Side-chain swaps in a minibinder for valyl-tRNA synthetase

A proline in one of the target's strands lies at the heart of this site, flanked by nonpolar side chains and loops with exposed backbone. The target sequence comes from an alphaproteobacterial valyl-tRNA synthetase, and the binder is a helical protein of 63 residues. All structures here are computed rather than measured, so read every effect on binding as a prediction.

Target sequence: MDVTPLVPEGVQIIHGYGDGAFRIAQIVHHGPVLVMPEMTIPWAVEAGNALDPVDLATLEPILSAGSRFDILLIGTGSKQVFVPPAVRQAIRDRGPVAEMMDTGAACRTFNVLLAEGRRVAAALLPVG

Starting binder: SDEVIRRIVKRLLRRVDTMPWTKMKVDFMLEPADRLMAKTEDKGVRALIKKLKRKYKEIRAAL

A model of the two together, with the target as the first chain:
Amino acid sequence: MDVTPLVPEGVQIIHGYGDGAFRIAQIVHHGPVLVMPEMTIPWAVEAGNALDPVDLATLEPILSAGSRFDILLIGTGSKQVFVPPAVRQAIRDRGPVAEMMDTGAACRTFNVLLAEGRRVAAALLPVG
Amino acid sequence: SDEVIRRIVKRLLRRVDTMPWTKMKVDFMLEPADRLMAKTEDKGVRALIKKLKRKYKEIRAAL
Repeated sequence: MDVTPLVPEGVQIIHGYGDGAFRIAQIVHHGPVLVMPEMTIPWAVEAGNALDPVDLATLEPILSAGSRFDILLIGTGSKQVFVPPAVRQAIRDRGPVAEMMDTGAACRTFNVLLAEGRRVAAALLPVG
Repeated sequence: SDEVIRRIVKRLLRRVDTMPWTKMKVDFMLEPADRLMAKTEDKGVRALIKKLKRKYKEIRAAL
């Protein structure tokens, strides 16, 4: 029996993560990703680690639409990465408030905010 | 800067064959590629961006 999906086509619910990948809307994505409610695209960053600061230019696909998003979650891998105040302000100047956390927390928070109808995007470094 | 753009394009090229593409995702990525092209006059970087766009168009045609 084919039942109507509980989530509309293209809604990017993050169902799992690990082994360098994410399962989002039933599709597996390897490597760093930018997740928006309607699609997931590659995040053009090097291998993530706690010492590698977020490069603002790599976020341009999300930031170029001005204030499309109120919140940008940054999932920093297995542990939190330091983001300088100037980078946080530069993101805020483009619209969203940046919230940094480990990738697992970012995935869970993204799903919650998405379900609440919030204008949220996520930039995620994989774990594993 | 030209160096930042070069790095971004090279990273995108390294992953282009392993992403789960759809026509919508490919079309979305063409606009950022055009914006990067507009920000550089470096011939090598521009050639890399042209290569990336060609790969995207090839992928789109196969979907």

Each variant makes one swap in the incumbent, the best design so far, and is compared with it.

1. What's the verdict on lysine in place of the binder's Arg15? Unfavourable, with far weaker binding predicted. From helix 1, the arginine hydrogen-bonds to the backbone of target His30, Pro32 and Trp43 and rests against Gly31, Pro32 and the central Pro42. The variant has no reliable placement on the target. Lysine keeps the charge, but its amine probably cannot bridge those backbone groups as arginine's broad guanidinium does.

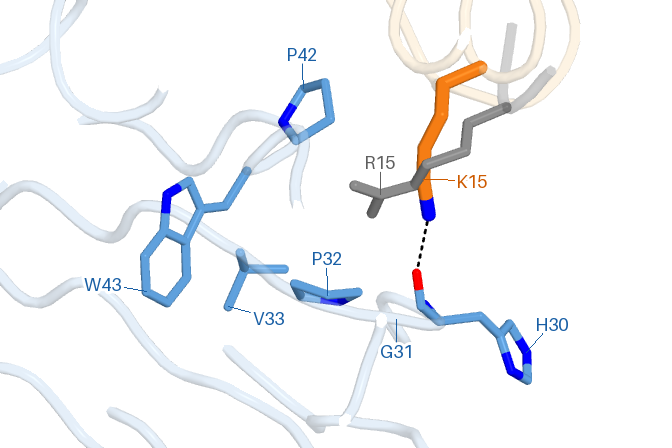
Lysine (orange) in place of binder Arg15 (gray), with target residues including His30, Pro32 and Trp43 in blue. Dashes in these pictures mark polar contacts in a single prediction; the text counts only contacts that most of the models share.

2. With phenylalanine in place of the binder's Arg35, is binding stronger or weaker? Much weaker, by prediction. This helix 2 position trades a hydrogen bond to target Ser64 for contact with target Glu60. Elsewhere, binder Arg11 gains a salt bridge to target Asp55, and binder Ile8 leaves target Ala44. A nonpolar ring seems a poor partner for the serine and glutamate.

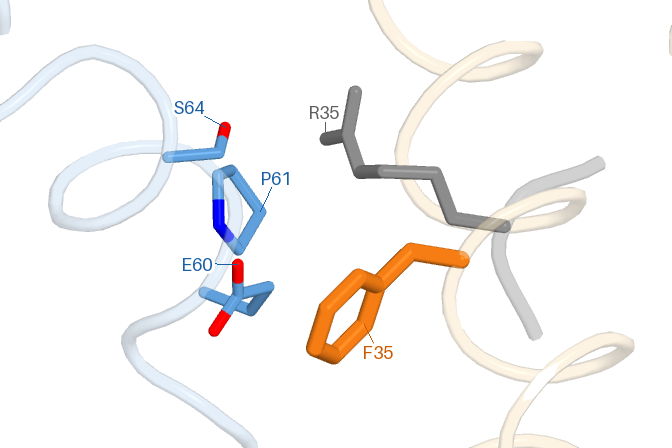
Phenylalanine in place of binder Arg35, with target Glu60, Pro61 and Ser64.

3. Does isoleucine in place of the binder's Met24 impair binding? No; predicted binding is left intact. The methionine, in helix 2, touches target Met39, whereas isoleucine touches target Pro8. One nonpolar contact may compensate for the other, and the incumbent stays.

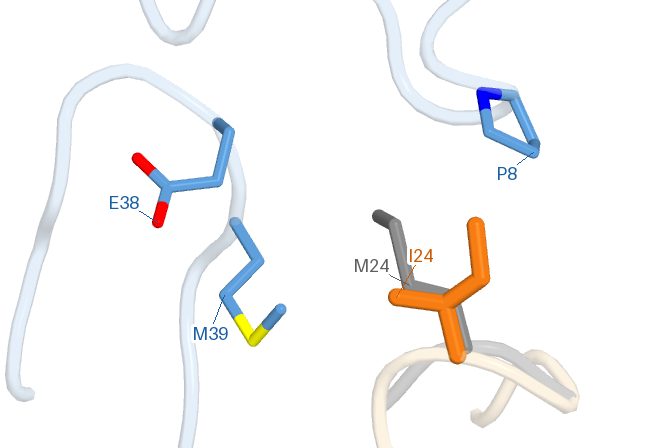
Isoleucine in place of binder Met24, with target Pro8, Glu38 and Met39.

4. Does isoleucine in place of the binder's Trp21 sacrifice binding strength? Yes, a great deal of predicted strength is lost. Tryptophan, in the loop after helix 1, lies against target Pro42, while isoleucine finds no lasting contact. Binder Ile8, Leu12 and Met19 also part from target Ala44, Pro42 and Ile41, respectively. Aromatic rings pair well with proline, and this pairing may help seat the surrounding residues.

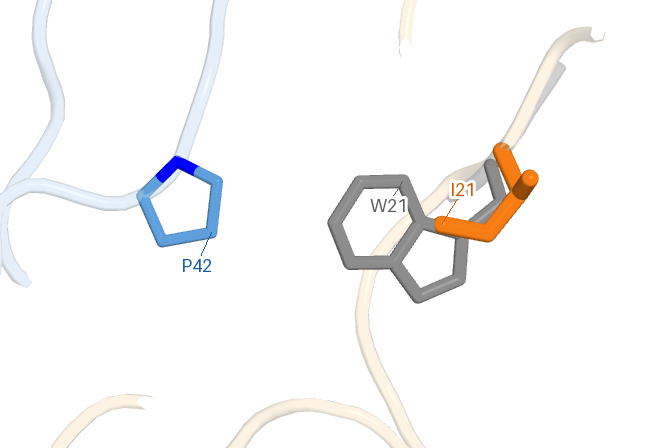
Isoleucine in place of binder Trp21, with target Pro42.

5. Is the variant with asparagine in place of the binder's Thr22 a stronger binder than the incumbent? Yes, it is predicted to be stronger, and Asn22 is carried forward. Neither residue at this loop position steadily touches the target, so contacts do not explain the gain. Asparagine is common in turns and may suit the loop's shape.

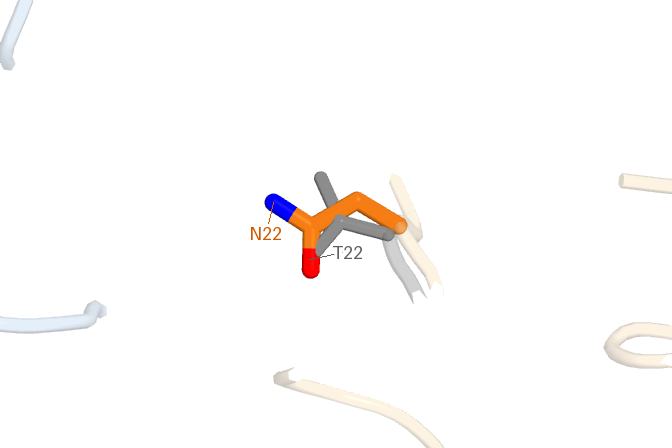
Asparagine in place of binder Thr22, with no target residue near enough to draw.

6. What's the verdict on tryptophan in place of the binder's Arg15? Unfavourable: modelled binding is far weaker. Where arginine bonds to the backbone of target His30, Pro32 and Trp43, this variant yields no trustworthy bound arrangement. The rigid indole is probably too bulky, and too poor in hydrogen-bond donors, to substitute.

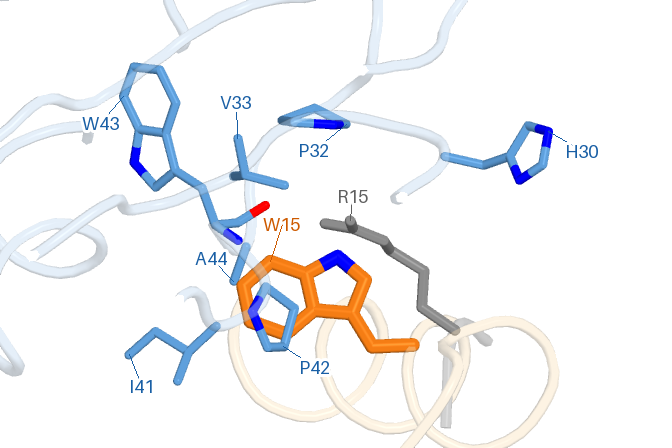
Tryptophan in place of binder Arg15, laid onto the earlier design's pose, with target residues including His30, Pro32, Pro42 and Trp43.

7. Pick the word for binding with glutamate in place of the binder's Arg15: stronger or weaker? Weaker, by a wide predicted margin. Again the binder's position is uncertain, so no new contacts can be described. Glutamate reverses the charge and would likely repel the backbone carbonyl oxygens to which arginine can donate hydrogen bonds.

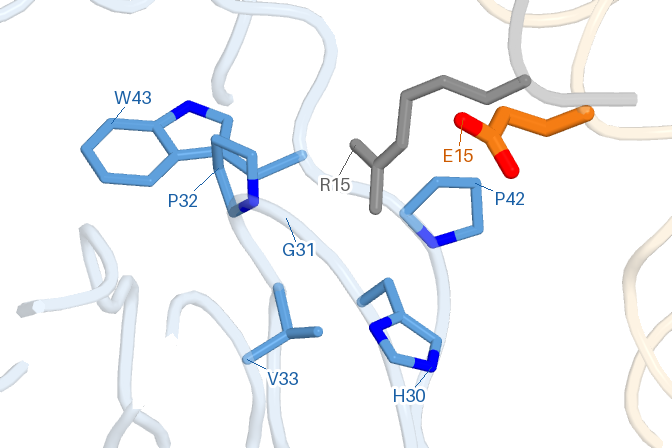
Glutamate in place of binder Arg15, with target residues including His30, Pro32 and Trp43.

8. Does threonine in place of the binder's Met29 impair binding? Yes, computed binding is impaired. Methionine extends from helix 2 to target Ile41 and Pro42, but threonine reaches only Ile41. Binder Lys25 picks up contact with target Met39 and Ile41, apparently too little to compensate. Covering the proline seems to take a longer nonpolar side chain.

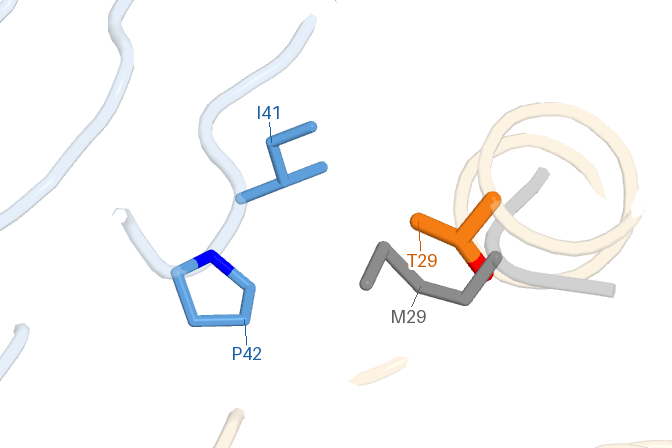
Threonine in place of binder Met29, with target Ile41 and Pro42.

9. Does leucine in place of the binder's Arg11 sacrifice binding strength? No, predicted strength is preserved, and the incumbent stands. Leucine keeps this helix 1 position against target Ala44 and Val45, but gives up a hydrogen bond to the Ala44 backbone and salt bridges to target Glu46 and Asp52. Those polar links may be worth little because water competes for them.

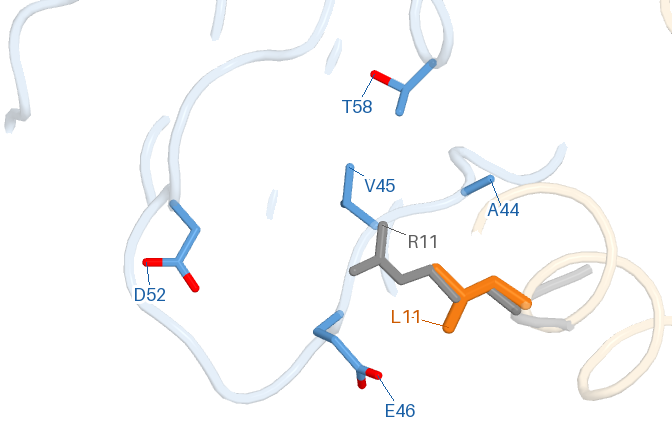
Leucine in place of binder Arg11, with target residues including Ala44, Val45, Glu46 and Asp52.

10. Does arginine in place of the binder's Phe28 make a stronger binder than the incumbent? No, a far weaker one is predicted. The ring, on helix 2, nestles among target Met36, Met39, Ile41 and Pro61. Arginine still touches the methionines and adds a salt bridge to target Glu38 and a hydrogen bond to the Pro61 backbone, but loses the packing against Ile41 and Pro61. Binder Lys25 and Arg35 gain contacts, while binder Ile8 leaves target Ala44. New polar bonds apparently cannot repay the cost of putting a charge in this greasy patch.

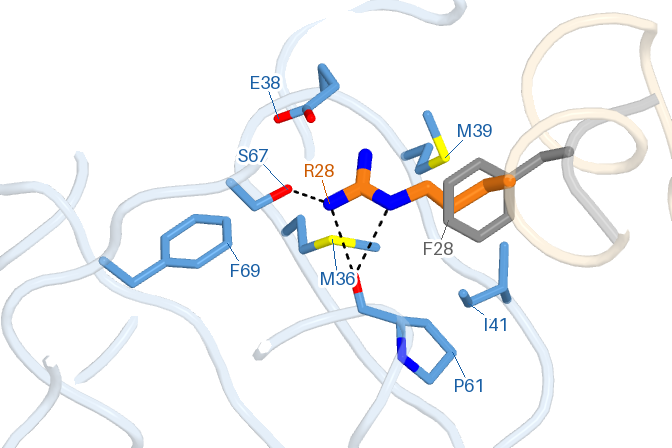
Arginine in place of binder Phe28, with target residues including Met36, Glu38, Met39, Ile41 and Pro61.

11. What's the verdict on leucine in place of the binder's Phe28? Unfavourable, with much weaker binding expected. The variant cannot be placed on the target with confidence. Leucine is nonpolar too, which suggests that the target patch from Met36 across to Pro61 also needs the ring's size or flat shape.

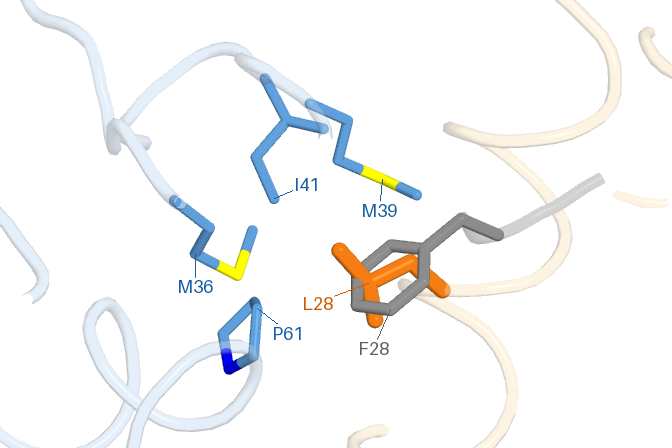
Leucine in place of binder Phe28, with target Met36, Met39, Ile41 and Pro61.

12. With glycine in place of the binder's Glu31, is binding stronger or weaker? Stronger, by prediction, so Gly31 joins Asn22 in the incumbent. Neither residue holds a target contact from this spot in helix 2, leaving the cause unclear. Removing a negative charge may help against an acidic target, although glycine usually makes a helix less stable.

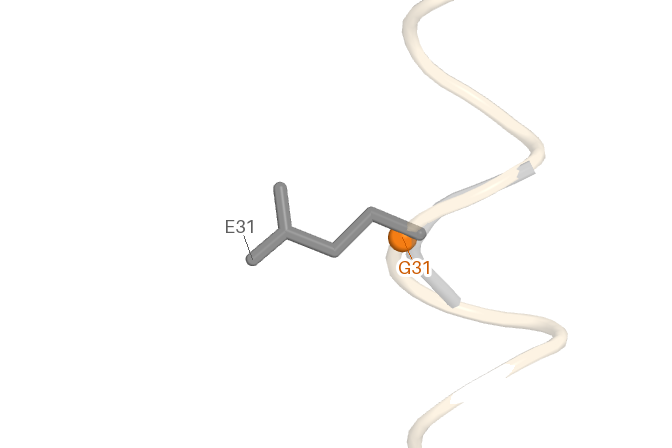
Glycine in place of binder Glu31, with no target residue close enough to show.

13. Does valine in place of the binder's Phe28 impair binding? Yes, modelled binding is severely impaired. Valine retains target Met39 but loses Met36, Ile41 and Pro61. Among other shifts, binder Ile8 leaves target Ala44 and Ala57, and binder Lys25 loses a hydrogen bond to target His29. Valine is probably too short to span the patch.

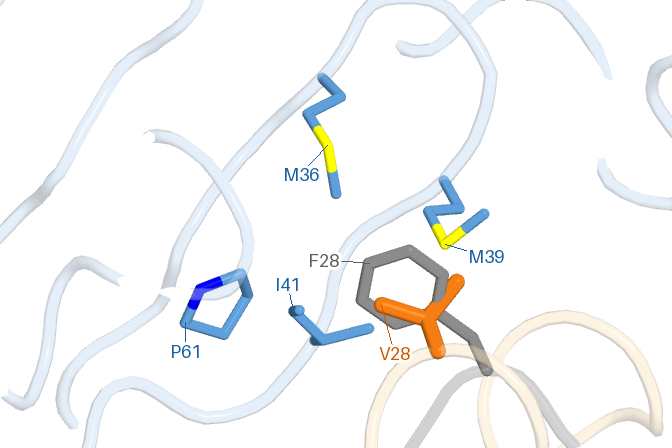
Valine in place of binder Phe28, with target Met36, Met39, Ile41 and Pro61.

14. Does phenylalanine in place of the binder's Met19 sacrifice binding strength? No, predicted strength improves, and Phe19 is carried forward with Asn22 and Gly31. This loop position keeps its contact with target Ile41 and Pro42 and now also reaches His29 and Thr40. A broad, rigid ring plausibly covers these strand residues better than flexible methionine.

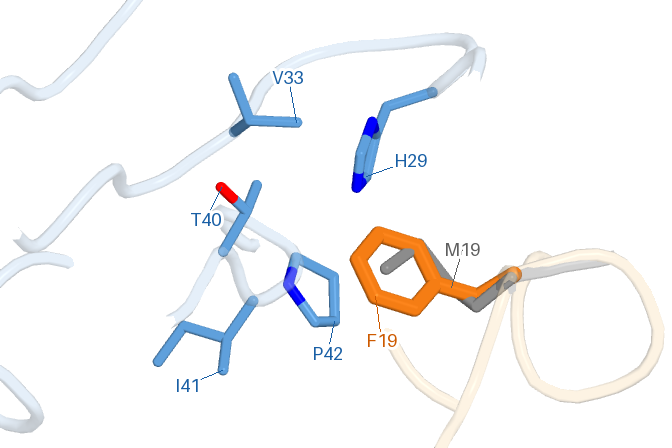
Phenylalanine in place of binder Met19, with target His29, Val33, Thr40, Ile41 and Pro42.

15. With Phe19 and Gly31 now in the binder, does leucine in place of Phe28 give stronger binding than the incumbent's? No, computed binding is weaker. Leucine touches target Met36, Met39 and Pro61 but misses Ile41. Binder Lys25 exchanges its bond to target His29 for contacts with Glu9, Met39 and the Thr40 backbone. The penalty is milder than before, perhaps because the rest of the interface now holds better.

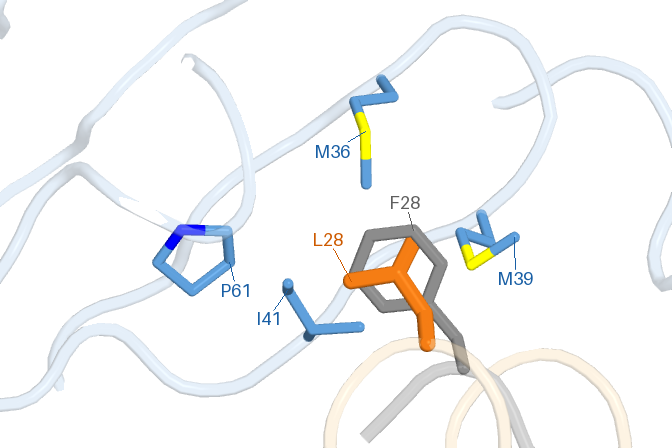
Leucine in place of binder Phe28, beside target Met36, Met39, Ile41 and Pro61.

16. What's the verdict on aspartate in place of the binder's Gly44? Neutral, with predicted binding about unchanged. This helix 3 position has no steady hold on the target before or after, which may be why it tolerates a charge. The swap is not kept.

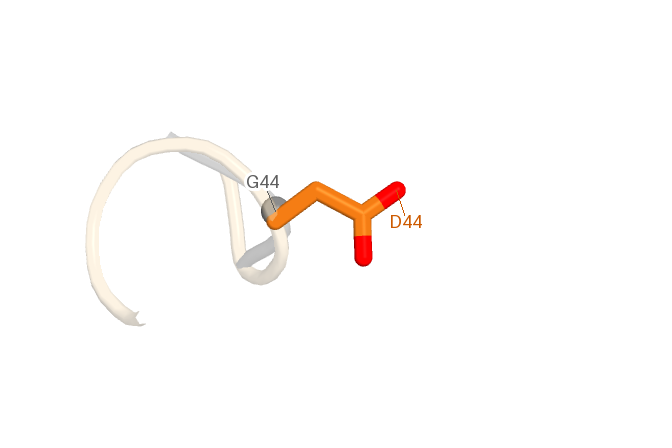
Aspartate in place of binder Gly44, with no target residue within drawing range.

17. Pick the word for binding with methionine in place of the binder's Arg14: stronger or weaker? Neither; the predictions are about equal, and Arg14 stays. Its salt bridge from helix 1 to target Glu46 disappears, and methionine makes no lasting contact. The bridge appears dispensable, possibly because binder Arg11 also pairs with that glutamate.

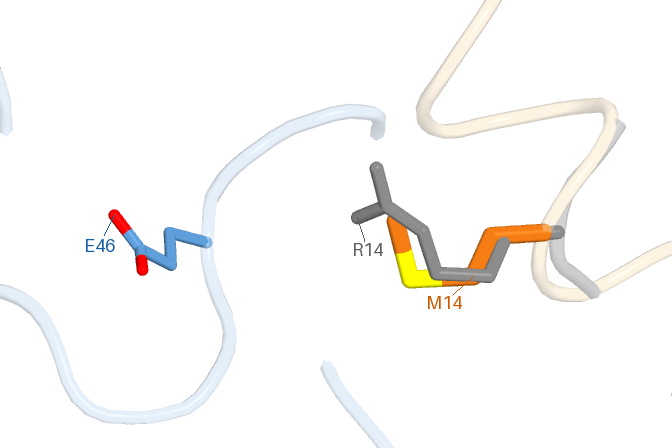
Methionine in place of binder Arg14, with target Glu46.

18. Does methionine in place of the binder's Arg11 impair binding? No; modelled binding is left intact, though the swap is not adopted. Methionine lies along target Ala44, Val45 and Glu46 without arginine's hydrogen bond or salt bridge, while binder Arg35 gains a salt bridge to target Glu60. As with leucine, nonpolar contact seems sufficient here.

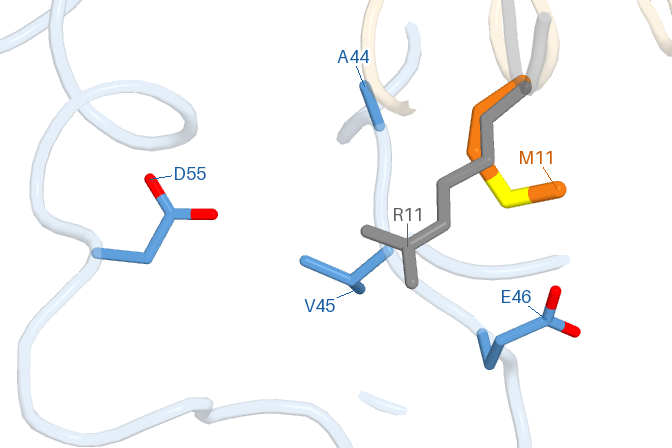
Methionine in place of binder Arg11, with target Ala44, Val45, Glu46 and Asp55.

19. Does valine in place of the binder's Phe28 sacrifice binding strength once Phe19 is present? Yes, predicted strength is sacrificed, though less than before. Of the ring's target partners, valine again keeps only Met39. Binder Lys25 gains contacts with target Glu9, Met39 and Thr40, but these apparently cannot make up for the uncovered patch.

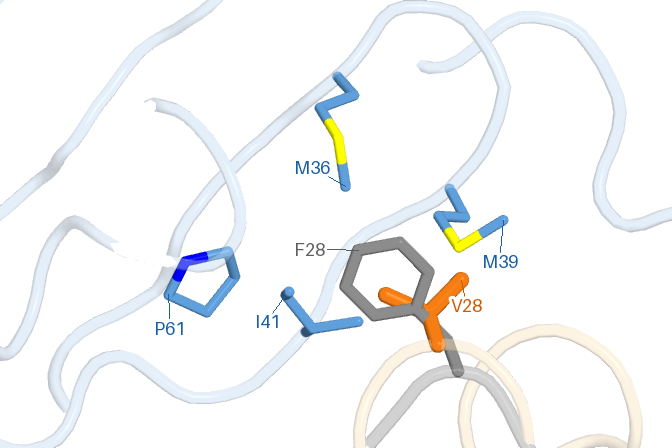
Valine in place of binder Phe28, beside target Met36, Met39, Ile41 and Pro61.

The best design of the series has phenylalanine in place of Met19, asparagine in place of Thr22 and glycine in place of Glu31. It is predicted to bind far better than the starting binder.

Final binder: SDEVIRRIVKRLLRRVDTFPWNKMKVDFMLGPADRLMAKTEDKGVRALIKKLKRKYKEIRAAL

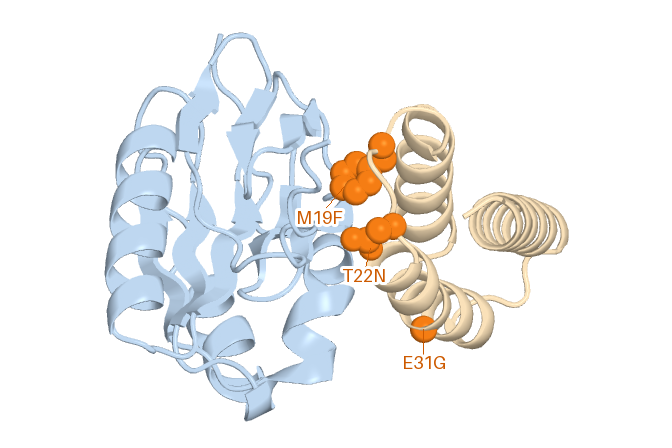
The whole final complex, with the target pale blue, the binder pale orange and the side chains that differ from the start as orange spheres.

For this target, the predictions favour arginine at binder position 15, bonding to the backbone of target His30, Pro32 and Trp43, and phenylalanine at 28, covering target Met36, Met39, Ile41 and Pro61. Around target Ile41 and Pro42 they favour large nonpolar side chains, supplied by binder Phe19, Trp21 and Met29. Near target Ser64, binder Arg35 does much better than phenylalanine. Binder Asn22 and Gly31 help without steady target contact, while binder positions 11, 14, 24 and 44 tolerate the swaps tried.

The predictions argue against replacing binder Arg15, even with lysine, against shrinking or charging position 28, and against short, branched side chains at 21 and 29. They give priority to the backbone hydrogen bonds from position 15 and to well-covered nonpolar patches over any single salt bridge to target Glu46.